# Editing a minibinder against a MerR family regulator

The target is a bacterial transcriptional regulator of the MerR family.

Target sequence: MYIGELARRAGCSPKAVRLYESRGLLGAVARAGSYRIYGEQDLVLVQRIRQALGLGFRLDELHGLHRIHEAASWEALARLLRERSTQVQADIRRLQAQQSQLAALERELLECSLETAGTQGACEPALA

Starting binder: SEKAKIEKVADKMWDKFLEIFPAIYIKEERENGVTLEKMDSVVDEATEEAFDKLEAAFYAEAKKNGLSPKVRAKSWKDFKKAVRRFYNGESN

Predicted starting complex, target first:
Amino acid sequence: MYIGELARRAGCSPKAVRLYESRGLLGAVARAGSYRIYGEQDLVLVQRIRQALGLGFRLDELHGLHRIHEAASWEALARLLRERSTQVQADIRRLQAQQSQLAALERELLECSLETAGTQGACEPALA
Amino acid sequence: SEKAKIEKVADKMWDKFLEIFPAIYIKEERENGVTLEKMDSVVDEATEEAFDKLEAAFYAEAKKNGLSPKVRAKSWKDFKKAVRRFYNGESN
Repeated sequence: MYIGELARRAGCSPKAVRLYESRGLLGAVARAGSYRIYGEQDLVLVQRIRQALGLGFRLDELHGLHRIHEAASWEALARLLRERSTQVQADIRRLQAQQSQLAALERELLECSLETAGTQGACEPALA
Repeated sequence: SEKAKIEKVADKMWDKFLEIFPAIYIKEERENGVTLEKMDSVVDEATEEAFDKLEAAFYAEAKKNGLSPKVRAKSWKDFKKAVRRFYNGESN
């Protein structure tokens, strides 16, 4: 298939495909005459790259995805997945804390508006 | 021929582009992150930064190959256009 069809089927831009190719993540791209021809293996690689990027991996961490069957590559990939899972857990805790702070501030502001004017010093919101 | 000299310079500078572009992109990834939504703009920005770093080397290589000042400037403009077309999927 040509780049336009590959990009459409992968749900990305041609620019993303050319980025992955120029970084060596697709390996050697076949040609029919002067035109690049992409196969089903190239589509699978692009889809795997995009899945990993959507999970928060950097492109520079994805070297050797087309050689994933090598034992050292499996252990390295498993380590990257665990590290990312740990980071995601930390982000969830941080966002939950932020949500709690917003809810607390909103409650304080609403309580101040109900307790009336004239006690301005008693209605200053506290932020944690 | 002049055309052959232009093509020789362009081929050499493409190899230099491919040599330096990854480091520029990796720096952006590591410092700020690159989401799927930002990827295209980061590619564009990294491409332009690579051009800024390559400009002097391009003119030096073009001069070394005997290209006139007018031809050097045109060849540089055409080289940048060709690289941009590659990333836009507009090249073979």

All structures and binding outcomes here are computed predictions, and none has been checked by experiment.

## E29K

Q: What does E29K, a charge reversal in the binder's first helix, do?

A: It is expected to reduce affinity. E29 lies against target R58 and L59 and hydrogen-bonds to the backbone of L59 and D60, while K29 makes no lasting contact. Binder I26 also loses touch with D60. Lysine cannot accept those hydrogen bonds, which probably outweighs removing an acid from beside D60. The starting design remains the baseline.

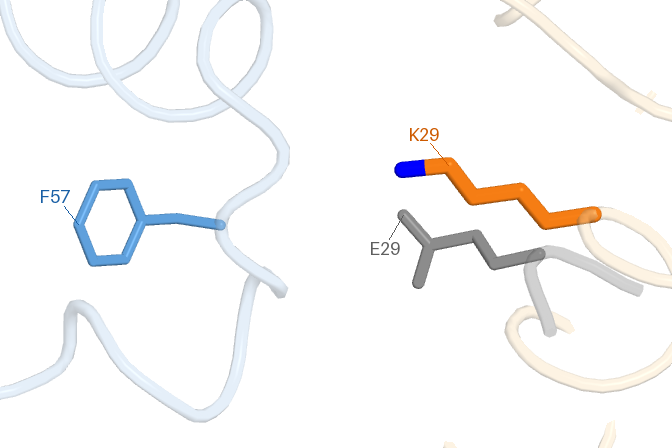
E29K near target F57, with the old binder laid onto the new pose, the old side chain gray, the new one orange and the target blue. Throughout, dashed lines are the polar contacts of just the one model drawn; the discussion ignores those that don't recur across predictions.

## D44W/N88W

Q: How does the binder take D44W/N88W, in its second and third helices?

A: This variant is predicted to bind far more weakly. Both original residues engage target K15, D44 through a salt bridge and N88 through a hydrogen bond. The variant cannot be placed reliably on the target, plausibly because tryptophan replaces neither interaction.

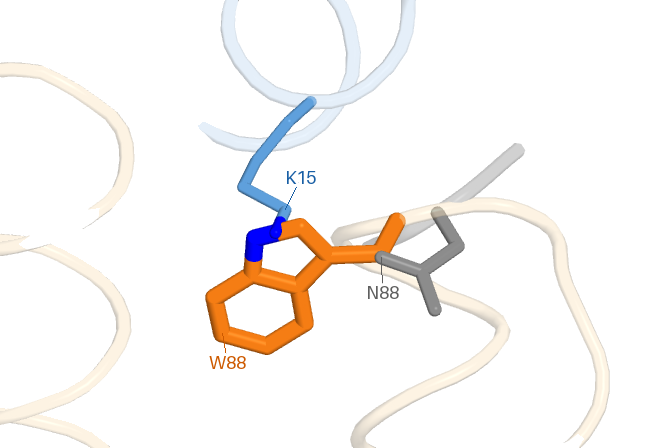
N88W beside target K15, with the variant laid onto the earlier pose.

## E29W/Y87H

Q: What about E29W/Y87H, in the first and third helices?

A: Much weaker binding is predicted. Besides removing the E29 carboxylate, the pair shrinks Y87, which rests against target K15, R18 and S22 and hydrogen-bonds to S22 and the K15 backbone. No dependable binding geometry emerges, and either edit could be responsible.

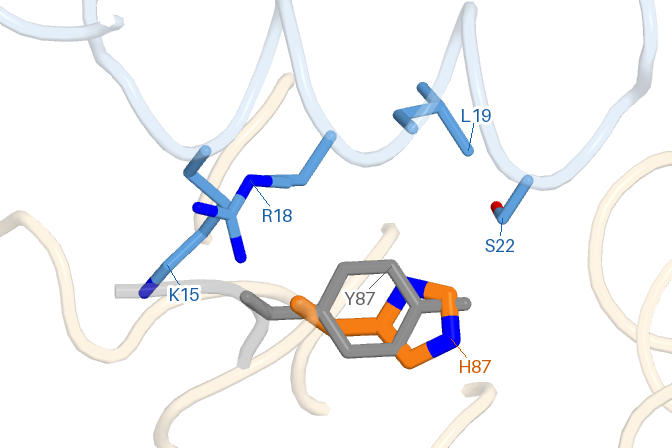
Y87H by target K15, R18, L19 and S22, with the variant laid onto the earlier pose.

## E29W/N92F

Q: And E29W/N92F, which includes the binder's last residue?

A: The pair is expected to reduce affinity sharply. N92 touches target Y35 and makes backbone-mediated hydrogen bonds with R31 and R36. The variant's placement is uncertain, and since E29 is replaced too, this says little about F92 itself.

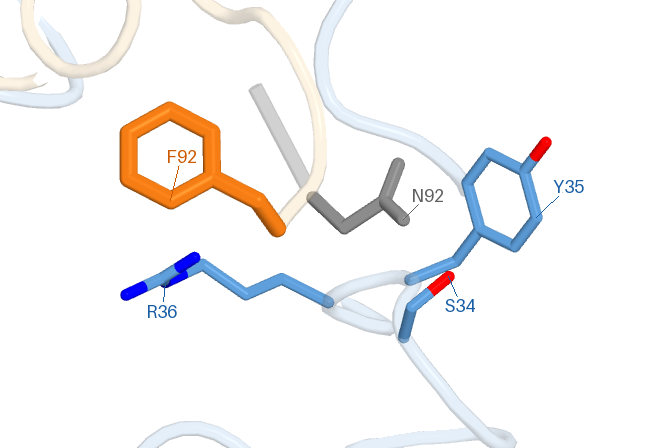
N92F near target S34, Y35 and R36.

## E29T/D40M

Q: How does E29T/D40M, replacing two binder acids, fare?

A: It is predicted to bind much more weakly, and its position on the target is unresolved. D40, in the second helix, hydrogen-bonds to target S13 and lies along K15. Methionine is a poor hydrogen-bond partner, and threonine may be too short to reach the backbone that E29 holds.

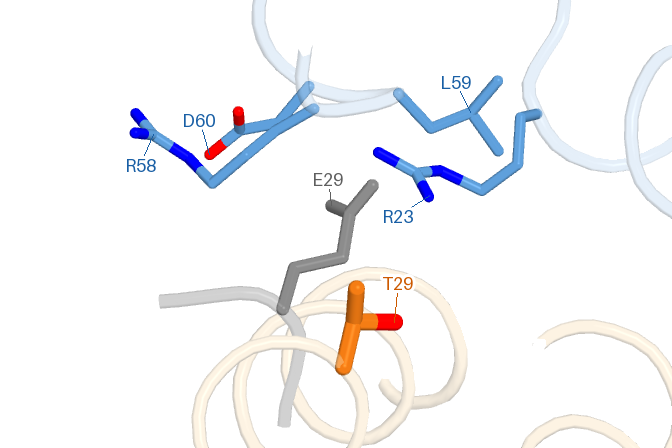
E29T near target R23, R58, L59 and D60, with the variant laid onto the earlier pose.

## F86H

Q: What happens with F86H in the binder's third helix?

A: Predicted binding weakens. F86 sits against target R18, S22 and R36, while H86 retains only R18, including the backbone hydrogen bond. Binder Y87 also loses packing with K15 and S22, and binder S91 loses a hydrogen bond to R18. The smaller, more polar ring seems to support this region less well.

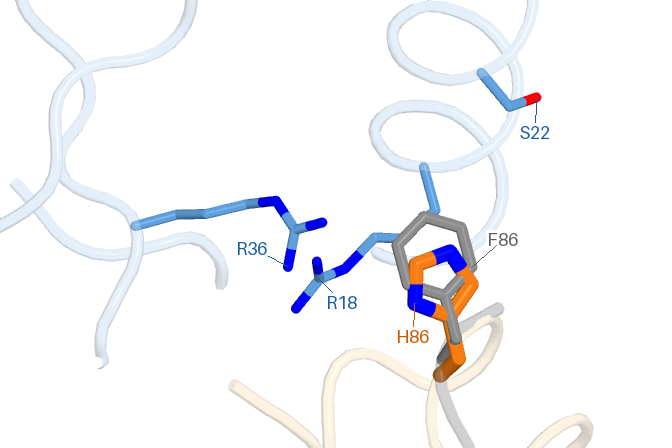
F86H with target R18, S22 and R36.

## F86Q

Q: What does F86Q do at the same position?

A: A large drop in affinity is expected, with no trustworthy model of the complex. Flexible, polar glutamine probably cannot replace the flat, nonpolar face that F86 offers target R18, S22 and R36.

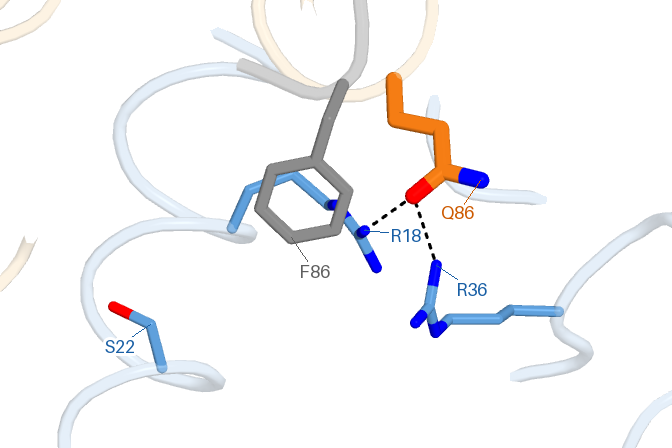
F86Q with target R18, S22 and R36.

## I26E/K38Q

Q: What is the effect of I26E/K38Q, in the first and second helices?

A: This variant is predicted to bind more tightly and becomes the baseline. Like I26, E26 touches target R23 and D60, but it adds a salt bridge to R23, despite the like charge of D60 nearby. Binder position 38 has no lasting target contact before or after. The bridge is the likelier explanation, though neither edit is tested alone.

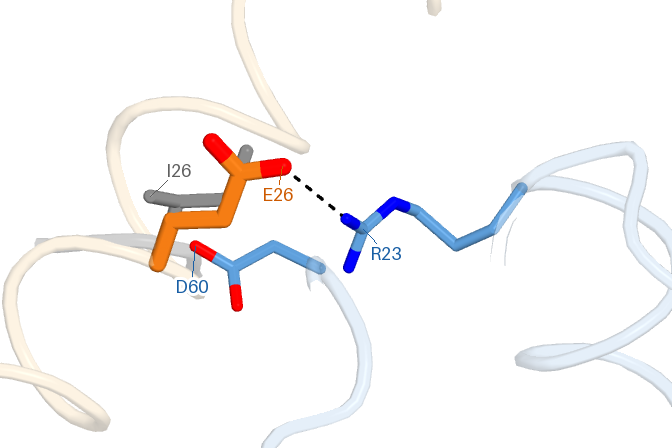
I26E with target R23 and D60.

## D44L

Q: On this baseline, what does D44L do in the second helix?

A: It is expected to reduce affinity greatly, and no reliable bound arrangement appears. D44 lies against target K15 and forms a salt bridge with it. Leucine is similar in size but uncharged, which suggests that the charge pairing matters.

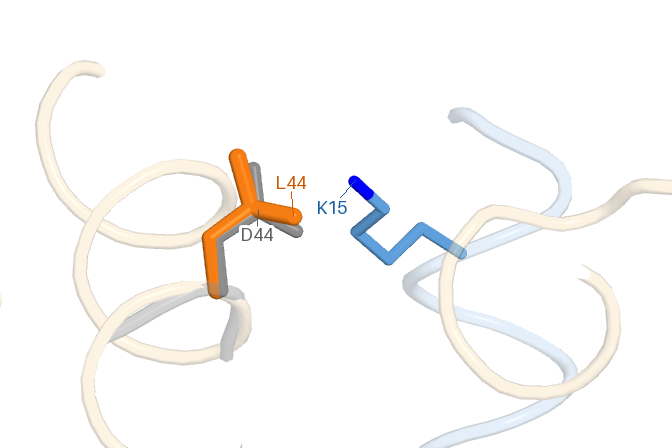
D44L beside target K15, with the variant laid onto the earlier pose.

## F86L/S91N

Q: How does F86L/S91N, near the binder's C-terminus, turn out?

A: The prediction is far weaker binding, with the complex poorly defined. Both F86 and S91 hydrogen-bond with target R18, and F86 also covers S22 and R36. Losing the phenyl ring is a plausible cause, but S91N may contribute.

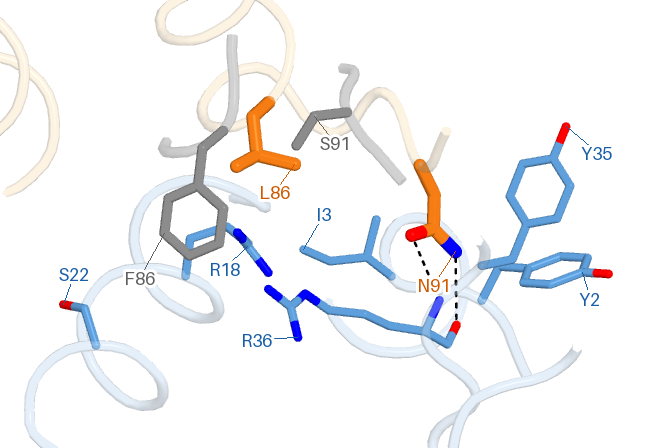
F86L/S91N near target Y2, I3, R18, S22, Y35 and R36.

## V43A/F86Y

Q: What follows from V43A/F86Y, in the second and third helices?

A: Expected affinity falls steeply. A43 gives up the contacts V43 makes with target K15 and L19, and Y86 keeps R18 but loses S22 and R36. Binder M39 trades A16 and L19 for L53, and binder Y87 stops packing against K15. Both sites lose contacts, so neither edit can take all the blame.

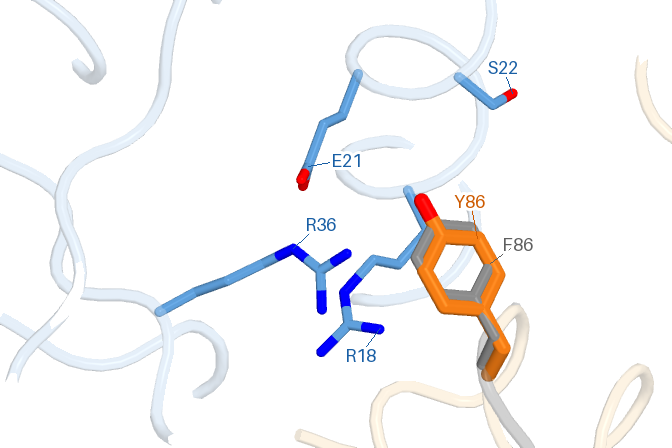
F86Y with target R18, E21, S22 and R36.

## Y87K/G89A

Q: What about Y87K/G89A, where the third helix gives way to the tail?

A: This variant is predicted to bind much more weakly and cannot be positioned with confidence. In the baseline, Y87 spans target K15, R18, L19 and S22, while G89 only grazes I3, P14 and R18. Lysine brings positive charge to a basic patch, and alanine may constrain the loop.

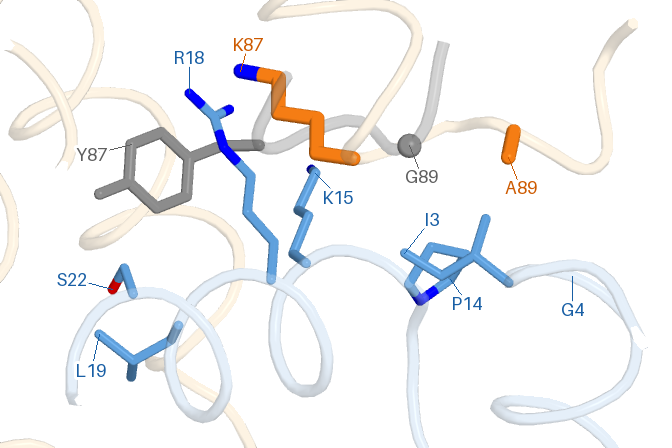
Y87K/G89A near target I3, G4, P14, K15, R18, L19 and S22.

## S91Q

Q: Does S91Q in the binder's tail change anything?

A: Predicted affinity is essentially unchanged, and the baseline stays. Q91 only brushes target R18, losing the hydrogen bonds S91 makes there, and binder N92 loses its backbone pairing with R36. Binder E90 gains a backbone hydrogen bond to R18, which may compensate.

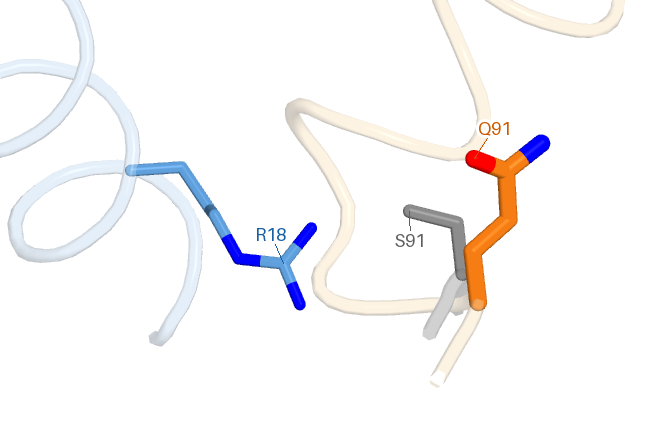
S91Q beside target R18.

## R30F

Q: How does R30F in the first helix compare?

A: It is expected to reduce affinity. R30 only skims target R58 in this baseline, whereas F30 rests against it, and binder N92 gains contact with S34. These contacts do not explain the decline. Losing a positive charge near target D60, which R30 pairs with in the starting design, is one possibility.

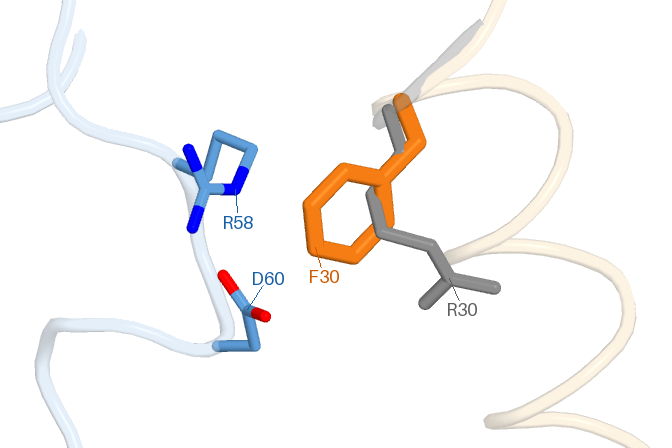
R30F with target R58 and D60.

## P22F

Q: What does P22F, also in the first helix, do?

A: The variant is predicted to bind more tightly and is carried forward as the baseline. P22 touches only target R23, while F22 reaches L19, S22, R23 and L59. Binder L36 gains contact with G54, although E26 loses packing with R23 and Y87 with L19. The ring probably helps by covering two leucines, and removing proline may also steady the helix.

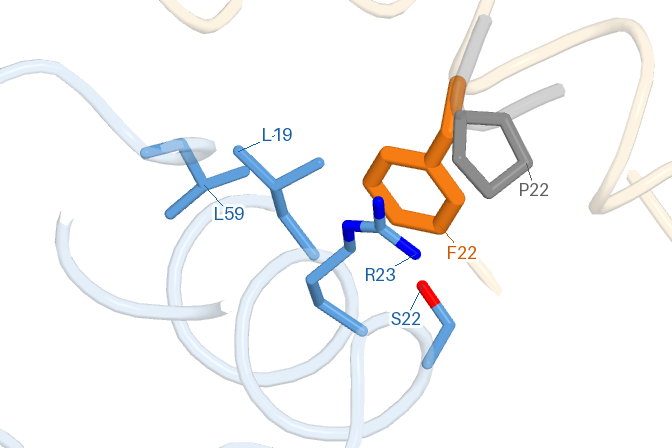
P22F with target L19, S22, R23 and L59.

## Y87K

Q: What does Y87K do alone, with binder F22 in place?

A: Weaker binding is predicted. K87 only glances off target P14, K15 and R18, losing the tyrosine's packing and its hydrogen bonds to K15 and S22. Binder E29 and N92 also lose hydrogen bonds to the backbone of D60 and R36, respectively. Tyrosine's broad ring and hydroxyl appear to suit this patch better.

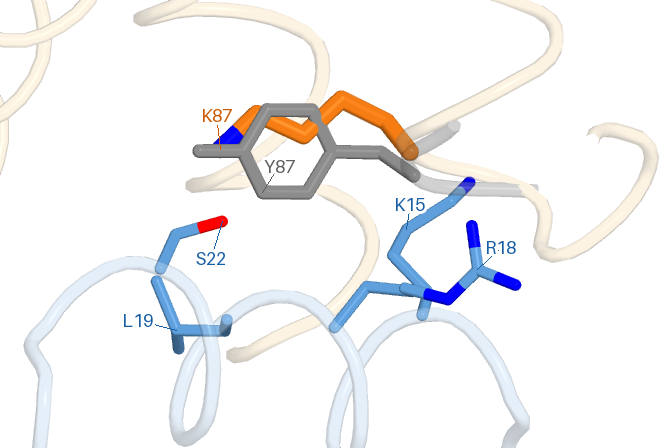
Y87K with target K15, R18, L19 and S22.

## V43T/S91R

Q: How does V43T/S91R, in the second helix and the tail, fare?

A: Affinity is expected to stay about level, so the baseline is kept. T43 retains target K15 but loses L19. R91 leaves R18 to lie against Y2 and Y35 and pair with the R36 backbone, replacing binder N92 in that pairing. Binder E90 picks up R18, M39 trades A16 for L53, and Y87 loses its backbone bond to K15. Gains and losses may cancel.

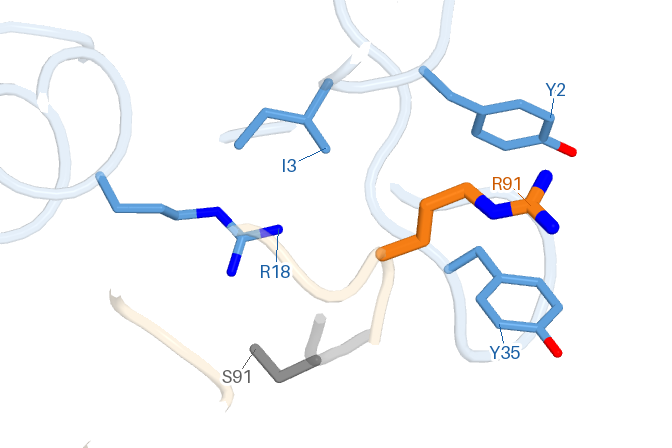
S91R near target Y2, I3, R18 and Y35, with the old binder laid onto the new pose.

## The final design

The best design carries P22F/I26E/K38Q. It has a confidently modelled interface and is predicted to bind far more tightly than the starting binder.

Final sequence: SEKAKIEKVADKMWDKFLEIFFAIYEKEERENGVTLEQMDSVVDEATEEAFDKLEAAFYAEAKKNGLSPKVRAKSWKDFKKAVRRFYNGESN

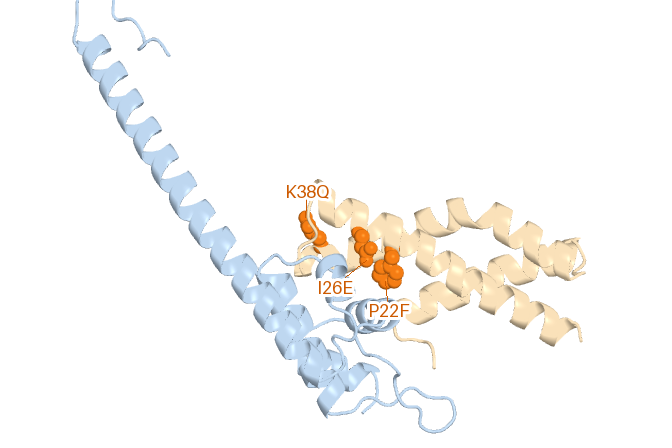
The final complex, with the target pale blue, the binder pale orange and the side chains that differ from the start as orange spheres.

## What this target wants

The predictions favor nonpolar cover over target L19 and L59, supplied by binder F21, F22, Y25, M39 and V43, with L36 against target L53. Phenylalanine is preferred to proline at 22. Binder positions 21, 25, 36 and 39 are never edited, so their importance is inferred from contacts alone.

Around this patch, the models favor acids facing the target's basic residues: binder E26 at R23, D40 and D44 at K15, and E29 by R58, where it holds the L59 and D60 backbone. Binder N88 adds a hydrogen bond to K15, and R30 pairs with D60. The evidence is most direct for positions 29, 30 and 44, which are edited singly.

Against target R18 and S22, the predictions favor binder F86 and Y87, and every variant replacing either is expected to bind more weakly. Binder position 91 is more tolerant, apparently because the tail can rearrange. The changes to avoid are removing the acids at 29 or 44, replacing those two rings, and swapping R30 for phenylalanine, even though that adds contact.